User: Which surface of the target, a PqqD family protein, does this antibody Fv cover?

Target: MKIKKGFILKSVSDKFIVVPVGEEAVNFNGLMTLNKSGKLLFEALQQESTIESLTELVMEKYEIDQRTAKLDVESFVKKLKDKQIIE

Starting Fv: VH: EVQLVQSGAEVKEPGSSVKVSCKASGGSFTESYFSWVRQAPGQGLEWMGVIIIILDTTNYAQKFQGRVTITADESTTTVYMELSSLRSDDTALYYCARSATGYDFDFQIFLGLDPWGQGTLVTVSS VL: AIRMTQSPSSLSASVGDRVTITCRASQSIGSNLNWYQQKPGKAPKVLIYGASKLQSGVPSRFSGSGSGTDFTLTISRLQPEDFATYYCQQLSFSVISFGGGTKVEIK

A model of the two together, with the target as the first chain:
């Protein structure tokens, strides 16, 4: 799974914003604001990724257990899928 | 609650420029999106462009590209629209309007333009 | 840019009538369509967002339907205060298009 071509991440002040560009700017009705963990996952998803690889990344960065990290990753990926931001 | 107050009516000569102000109070100015919409007498609504404050980005309708400039001053929470090379068919009521938003978890979704300013009549003499 | 075609451009109706207004987008816009009401001398106000969701405070006689390219606003029992001009609007992140408007007049 990977972020679609029409979405970029902007850092503004203390916020990270998913911005639709190109064709998605016409079809997408909204913006997504990310926290630091969401930024980490979004940046990793610029390349082909799996739930397992993203879970390992979160565990390494935040020193949390696998179950907590997996639930957070699955929740984040579900949000992106529901909004058709990933392919 | 957000309120938008616009500058007063203007009468302009053809070929000149006009700059209309829109003072916003209430809400978060930085996280706001402002559109300019005009309405010629007896005509429909015509979107001119938007400024996205947090991104420092504007986008203009193709019809106005090259003639319209939308800017903002965060220190005074004021948005401006400048239209140049005026001609008689630019006579219209000019509105500023803010994008109303809601949230779906982490998503800020746009619900439409609300509120609107009171409108600024710009008359271009013929 | 997305062109919005609204019909009819005007109609005459009596109190109690069912009124139907249509809007067509030049390409699919999903459900990213709003309906506005504008009374003379006043700024427009949102009636319906997301094609079918009623804005708070708007009477239930207003309803919206459609997705993709074809959308409908319906007033089930026209009231005296409903004589106004109605606009559809395509809304995306940074691009907005209005329909040409439908003036609803008293017969």
């Amino acid at each position: 799974m990977k972020i679609k071509k029409g979405f970029i991440l902007k850092s503004v002040s203390d916020k990270f914003i998913v911005v639709p560009v190109g064709e998605e700017a016409v079809n997408f009705n909204g913006l997504m604001t990310l926290n630091k963990s969401g930024k980490l996952l979004f940046e990793a998803l610029q390349q082909e990724s799996t739930i397992e690889s993203l879970t390992e990344l979160v565990m390494e960065k935040y020193e949390i257990d696998q179950r907590t990290a997996k639930l957070d990753v699955e929740s984040f990926v579900k949000k992106l899928k529901d909004k058709q931001i990933i392919e | 609650e957000v309120q938008l107050v616009q500058s007063g009516a203007e009468v302009k000569e053809p070929g000149s420029s006009v700059k209309v102000s829109c003072k916003a109070s209430g809400g978060s100015f930085t996280e706001s999106y402002f559109s300019w919409v005009r309405q010629a007498p007896g005509q429909g609504l015509e979107w001119m462009g938007v400024i996205i404050i947090i991104l420092d980005t504007t986008n203009y309708a193709q019809k106005f590209q090259g003639r319209v400039t939308i800017t903002a001053d965060e220190s005074t929470t004021t948005v401006y629209m400048e239209l140049s090379s005026l001609r008689s068919d630019d006579t219209a009521l000019y509105y500023c309007a803010r994008s109303a938003t809601g949230y779906d978890f982490d998503f800020q979704i746009f619900l439409g333009l609300d509120p609107w300013g009171q409108g600024t009549l710009v008359t271009v003499s013929s | 840019a997305i062109r919005m075609t609204q019909s009819p451009s005007s109609l005459s109706a009596s109190v109690g009538d069912r009124v139907t207004i249509t809007c067509r987008a030049s390409q699919s816009i999903g459900s990213n369509l709003n309906w506005y009401q504008q009374k003379p001398g006043k700024a427009p106000k949102v009636l319906i967002y997301g094609a079918s969701k009623l804005q708070s405070g708007v009477p239930s006689r207003f309803s919206g339907s459609g997705s993709g390219t074809d959308f409908t606003l319906t007033i089930s029992r026209l009231q005296p205060e409903d004589f106004a001009t109605y606009y559809c609007q395509q809304l995306s992140f940074s691009v907005i298009s209005f329909g040409g408007g439908t003036k609803v007049e008293i017969k």

Expert: The site in question spans several strands, a short loop and parts of neighbouring helices, although the starting Fv cannot be placed reliably. All structures and binding effects described here are computed predictions, not laboratory measurements. Numbering runs sequentially along each chain, without an antibody scheme.

User: Could light-chain S92W/F93T, in CDR-L3, boost affinity?

Expert: No, it is predicted to reduce binding. One position gains a bulky ring and its neighbour loses one, but neither design has a dependable pose to explain the result. The starting Fv remains the template, the best design so far.

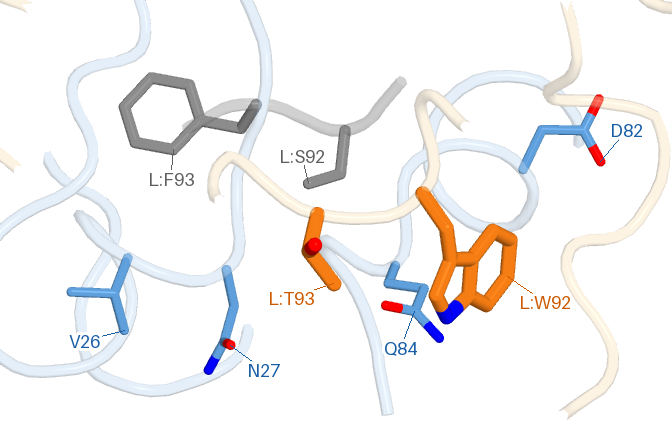
Light-chain S92W/F93T near target V26, N27, D82 and Q84, with old side chains gray, new ones orange and target residues blue. Dashes in these pictures mark polar contacts in a single prediction; a bond that most other predictions lack is treated as absent in the text.

User: Suppose light-chain L91I were introduced. What would happen to binding?

Expert: It would be expected to improve, making this the template. The Fv now settles into a credible pose. Isoleucine only grazes target N29, so its branching near the backbone may help indirectly, by shaping CDR-L3.

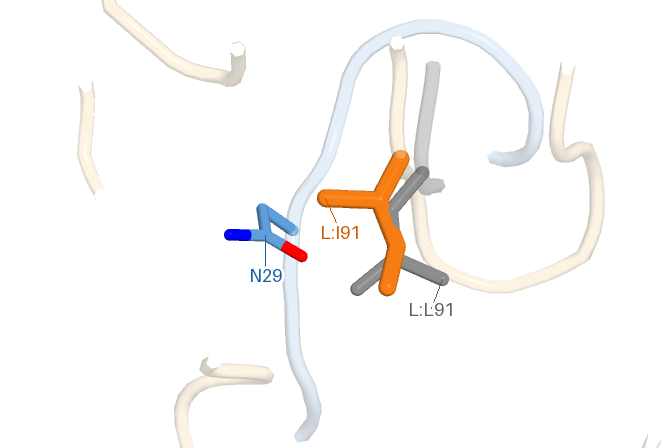
Light-chain L91I beside target N29.

User: What happens to affinity with heavy-chain L55Y and light-chain I91V?

Expert: Predicted affinity falls. In the template, the CDR-H2 leucine rests against target V19 and the isoleucine brushes target N29. The variant's pose is uncertain, and either substitution could be responsible.

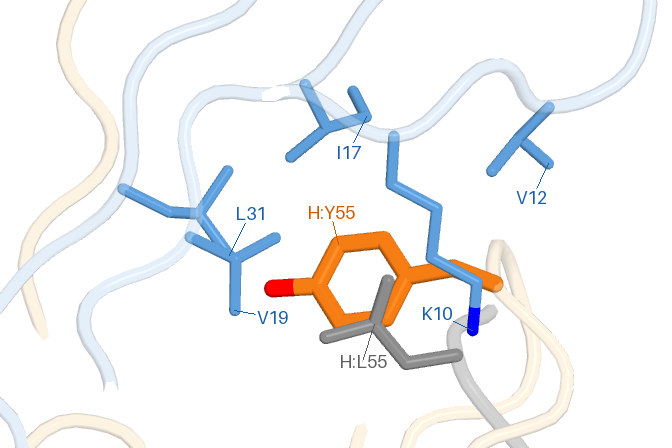
Heavy-chain L55Y among target K10, V12, I17, V19 and L31.

User: In what direction, if any, would heavy-chain L55Y with light-chain F93T move binding?

Expert: Sharply downward, by prediction, with no reliable pose. Light-chain F93 ordinarily nestles among target V19, P20, A25 and L31. Threonine is probably too small for that nonpolar patch, though the tyrosine may also hurt.

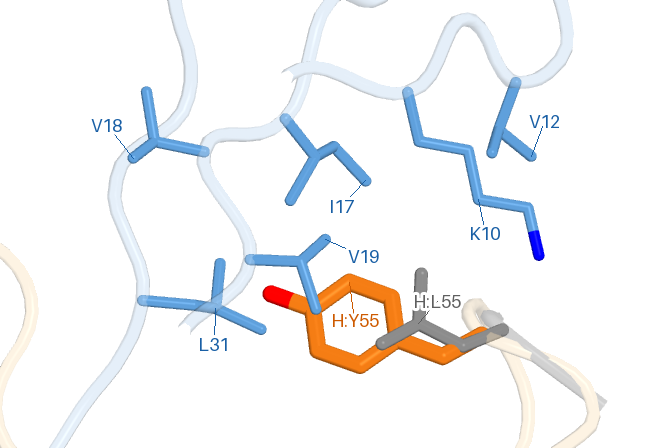
Heavy-chain L55Y superimposed near target V12, I17, V19 and L31.

User: Could heavy-chain F107Y with light-chain S94N strengthen binding?

Expert: No, predicted binding stays level, and the template stands. The CDR-H3 ring keeps target M32 and K83, trades F28 and I85 for G30 and L31, and hydrogen-bonds to the G30 backbone. Light-chain position 94 loses its backbone bond to target A25, so gains and losses may cancel.

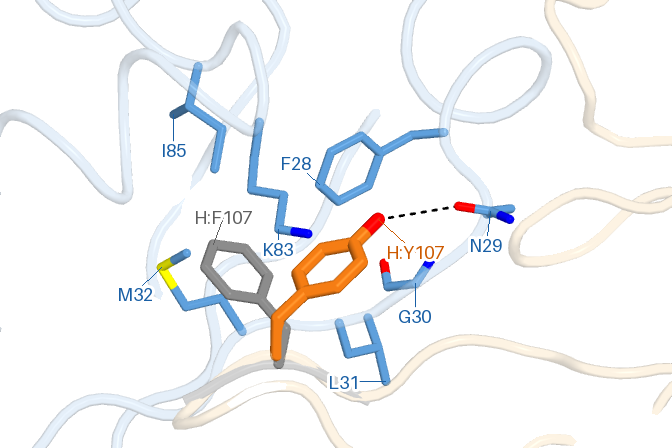
Heavy-chain F107Y with target F28, G30, L31, M32, K83 and I85.

User: Suppose heavy-chain F110Y were made. What would follow?

Expert: Little change is predicted, so it is not kept. Either residue lies against target N29 and G30, and the hydroxyl finds no evident partner.

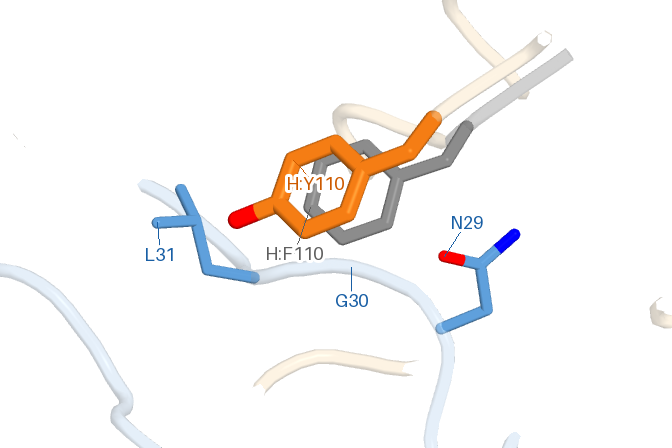
Heavy-chain F110Y beside target N29, G30 and L31.

User: What happens to affinity with heavy-chain D106F?

Expert: It is predicted to fall, and the pose becomes uncertain. The CDR-H3 aspartate touches target M32, pairs backbones with T33 and forms a salt bridge with K79. A large hydrophobic ring may fit poorly in this partly polar spot.

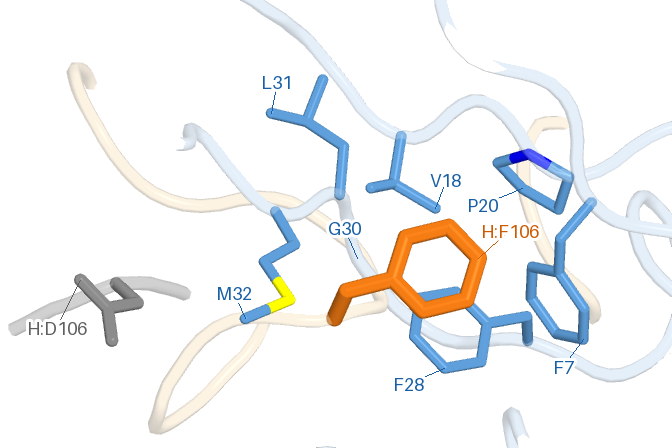
Heavy-chain D106F superimposed near target F28, G30, L31 and M32.

User: Which way would heavy-chain F107Y with light-chain S92L move binding?

Expert: Steeply downward in the model, leaving no trustworthy pose. The serine hydrogen-bonds to the target backbone at A25 and V26, and leucine lacks its hydroxyl. Since the tyrosine is tolerated in another pairing, leucine is the likelier cause, though this trial does not isolate it.

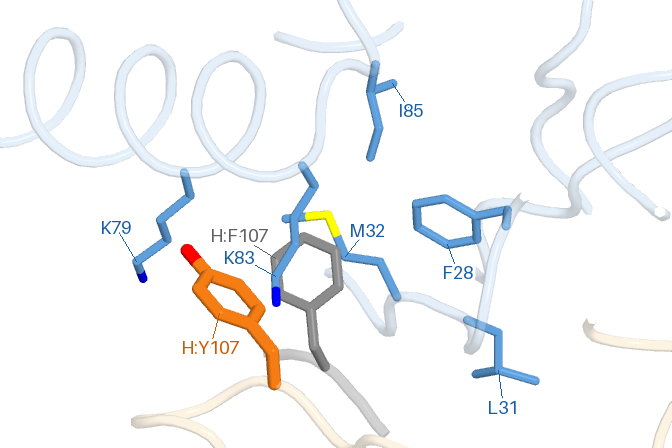
Heavy-chain F107Y superimposed near target F28, M32, K83 and I85.

User: Could heavy-chain D106N/Q108K boost affinity?

Expert: Yes, it is predicted to, and both enter the template. Asparagine gives up the salt bridge to target K79 but adds a hydrogen bond to the T33 backbone. Lysine preserves the backbone pairing with target L31. Neither can be credited alone.

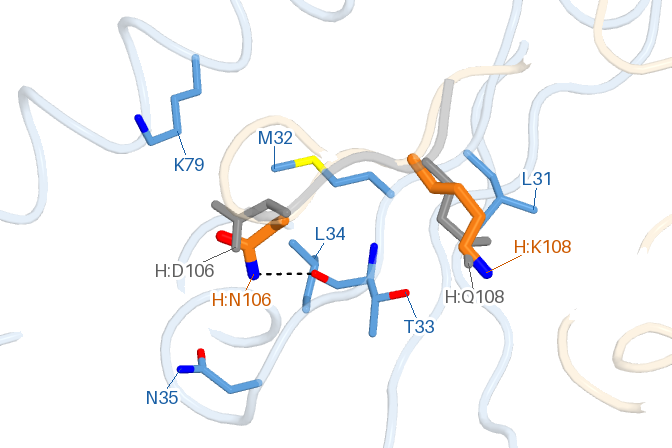
Heavy-chain D106N/Q108K along target L31, M32, T33 and K79.

User: Suppose heavy-chain S32L and light-chain I96G were added. How would binding respond?

Expert: It would be expected to improve, so both are carried forward. Neither position, in CDR-H1 and CDR-L3 respectively, touches the target consistently before or after. Heavy-chain L55 gains target I17 while heavy-chain Y33 loses target L31, which leaves the benefit largely unexplained.

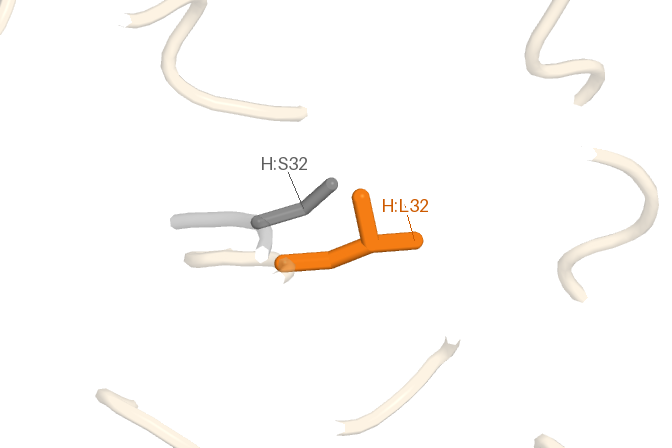
Heavy-chain S32L, with no target residue near enough to draw.

User: What happens to affinity with heavy-chain L55F and light-chain N32E?

Expert: Computed affinity falls sharply, and the placement becomes unreliable. The leucine fits against target I17 and V19, where a ring may crowd. The CDR-L1 asparagine touches target N29 and bonds to the N27 backbone, a role that glutamate, unable to donate side-chain hydrogen bonds, may not fill.

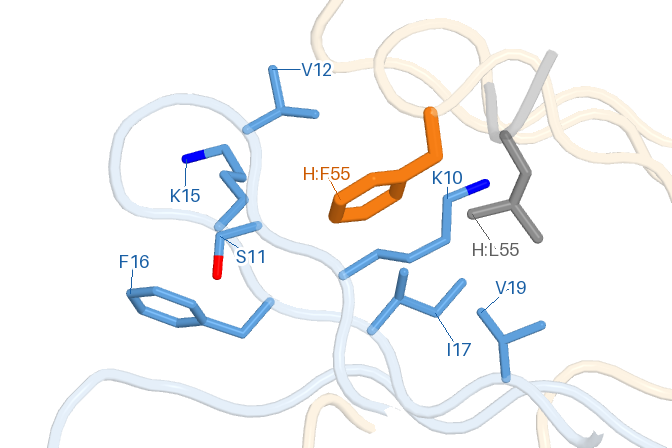
Heavy-chain L55F near target K10, V12, I17 and V19.

User: In what direction would heavy-chain E31L with light-chain I91L move binding?

Expert: Far downward, the model predicts. CDR-H1 loses its salt bridge to target K15. Light-chain position 91 still skims target N29, but a helpful substitution is undone, so both changes may contribute.

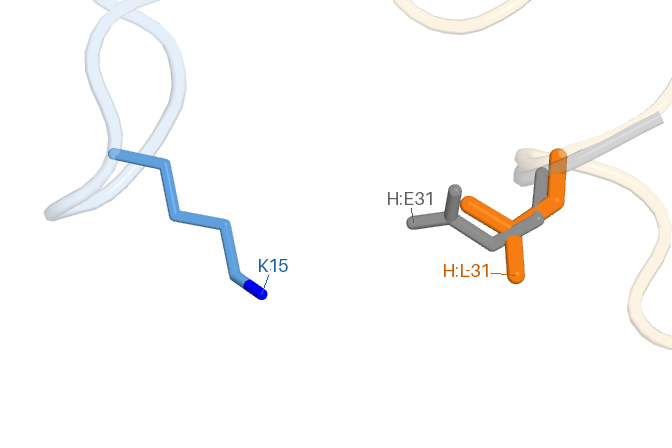
Heavy-chain E31L beside target K15.

User: Could light-chain F93G improve binding?

Expert: No, modelled binding weakens greatly. The backbone bond to target F28 survives, but packing against target V19, P20 and A25 disappears. This single substitution suggests that the side chain is an anchor, though glycine may also loosen the loop.

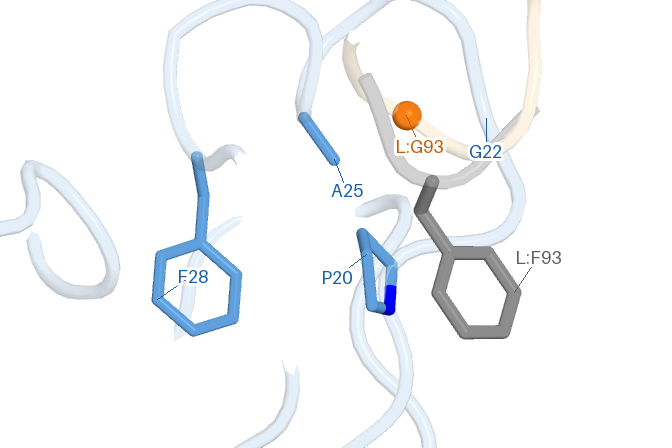
Light-chain F93G with target P20, G22, A25 and F28.

User: Suppose heavy-chain D104N/F107Y were introduced. What then?

Expert: Binding would be expected to weaken a great deal. The salt bridge from heavy-chain D104 to target K83 dwindles to a faint touch, while the ring exchanges target I85 for G30 and L31. The lost charge is a plausible cause, though it is not tested alone.

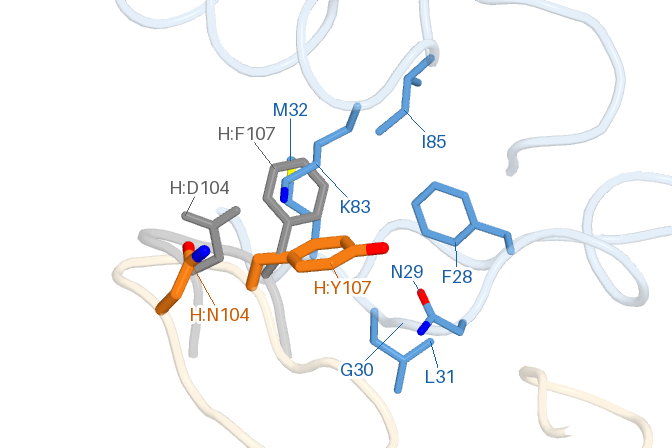
Heavy-chain D104N/F107Y near target F28, M32, K83 and I85.

User: What happens to affinity with heavy-chain I109K?

Expert: Predicted affinity rises markedly, giving a new template. Isoleucine hardly reaches target N29 and G30, whereas lysine lies against N29. Heavy-chain L55 gains contacts with target K10 and L31, although CDR-H3 loses some with target M32, K79 and I85. A flexible, polar-tipped side chain may better suit this loop.

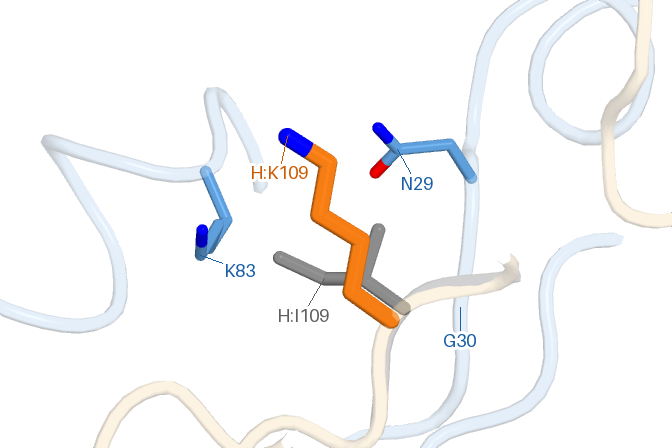
Heavy-chain I109K with target N29, G30 and K83.

User: Which way would heavy-chain N106D with light-chain F93L move binding?

Expert: Strongly downward, by prediction. Aspartate restores the salt bridge to target K79 but drops a bond to T33. Leucine keeps target P20 and L31 while losing V19, A25 and the F28 backbone bond, suggesting that it fills the patch less well.

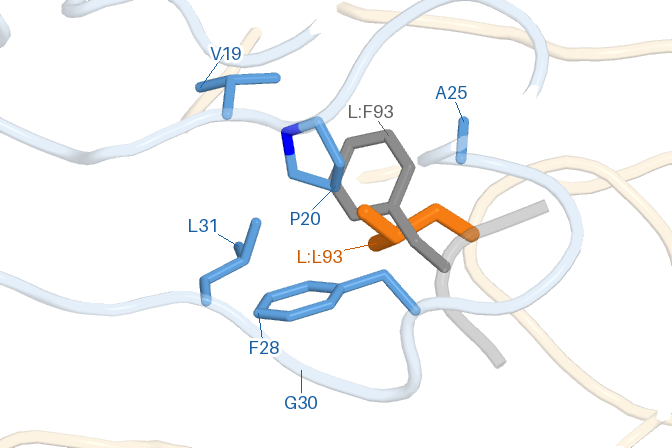
Light-chain F93L among target V19, P20, A25, F28 and L31.

User: Which design is best overall?

Expert: The template carrying heavy-chain S32L/D106N/Q108K/I109K and light-chain L91I/I96G. It has a confidently modelled interface and is predicted to bind far better than the start.

Its sequence: VH: EVQLVQSGAEVKEPGSSVKVSCKASGGSFTELYFSWVRQAPGQGLEWMGVIIIILDTTNYAQKFQGRVTITADESTTTVYMELSSLRSDDTALYYCARSATGYDFNFKKFLGLDPWGQGTLVTVSS VL: AIRMTQSPSSLSASVGDRVTITCRASQSIGSNLNWYQQKPGKAPKVLIYGASKLQSGVPSRFSGSGSGTDFTLTISRLQPEDFATYYCQQISFSVGSFGGGTKVEIK

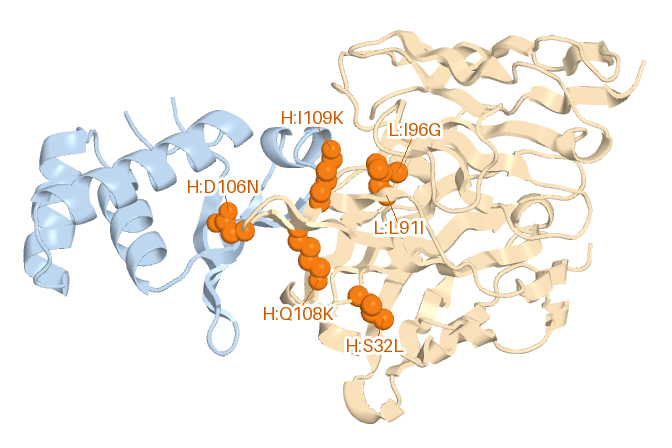
The whole final complex, with the target pale blue, the binder pale orange and substituted side chains as orange spheres.

User: What does this target want from a binder?

Expert: The predictions favor a CDR-H3 whose backbone pairs with target T33, L31 and N29 through heavy-chain N106, K108 and F110, with lysine at heavy-chain 109. For the nonpolar surface, they favor phenylalanine at light-chain 93, leucine at heavy-chain 55 and an aromatic ring at heavy-chain 107. Acidic heavy-chain E31 and D104 meet target K15 and K83, while small polar light-chain N32 and S92 bond to the target backbone. Isoleucine is preferred at light-chain 91.

The clearest things to avoid are stripping the side chain from light-chain F93 and putting phenylalanine at heavy-chain 106. With less certainty, because the evidence comes from paired substitutions, the predictions also discourage rings at heavy-chain 55, bulk at light-chain 92, an acid at light-chain 32 and neutralizing heavy-chain E31 or D104.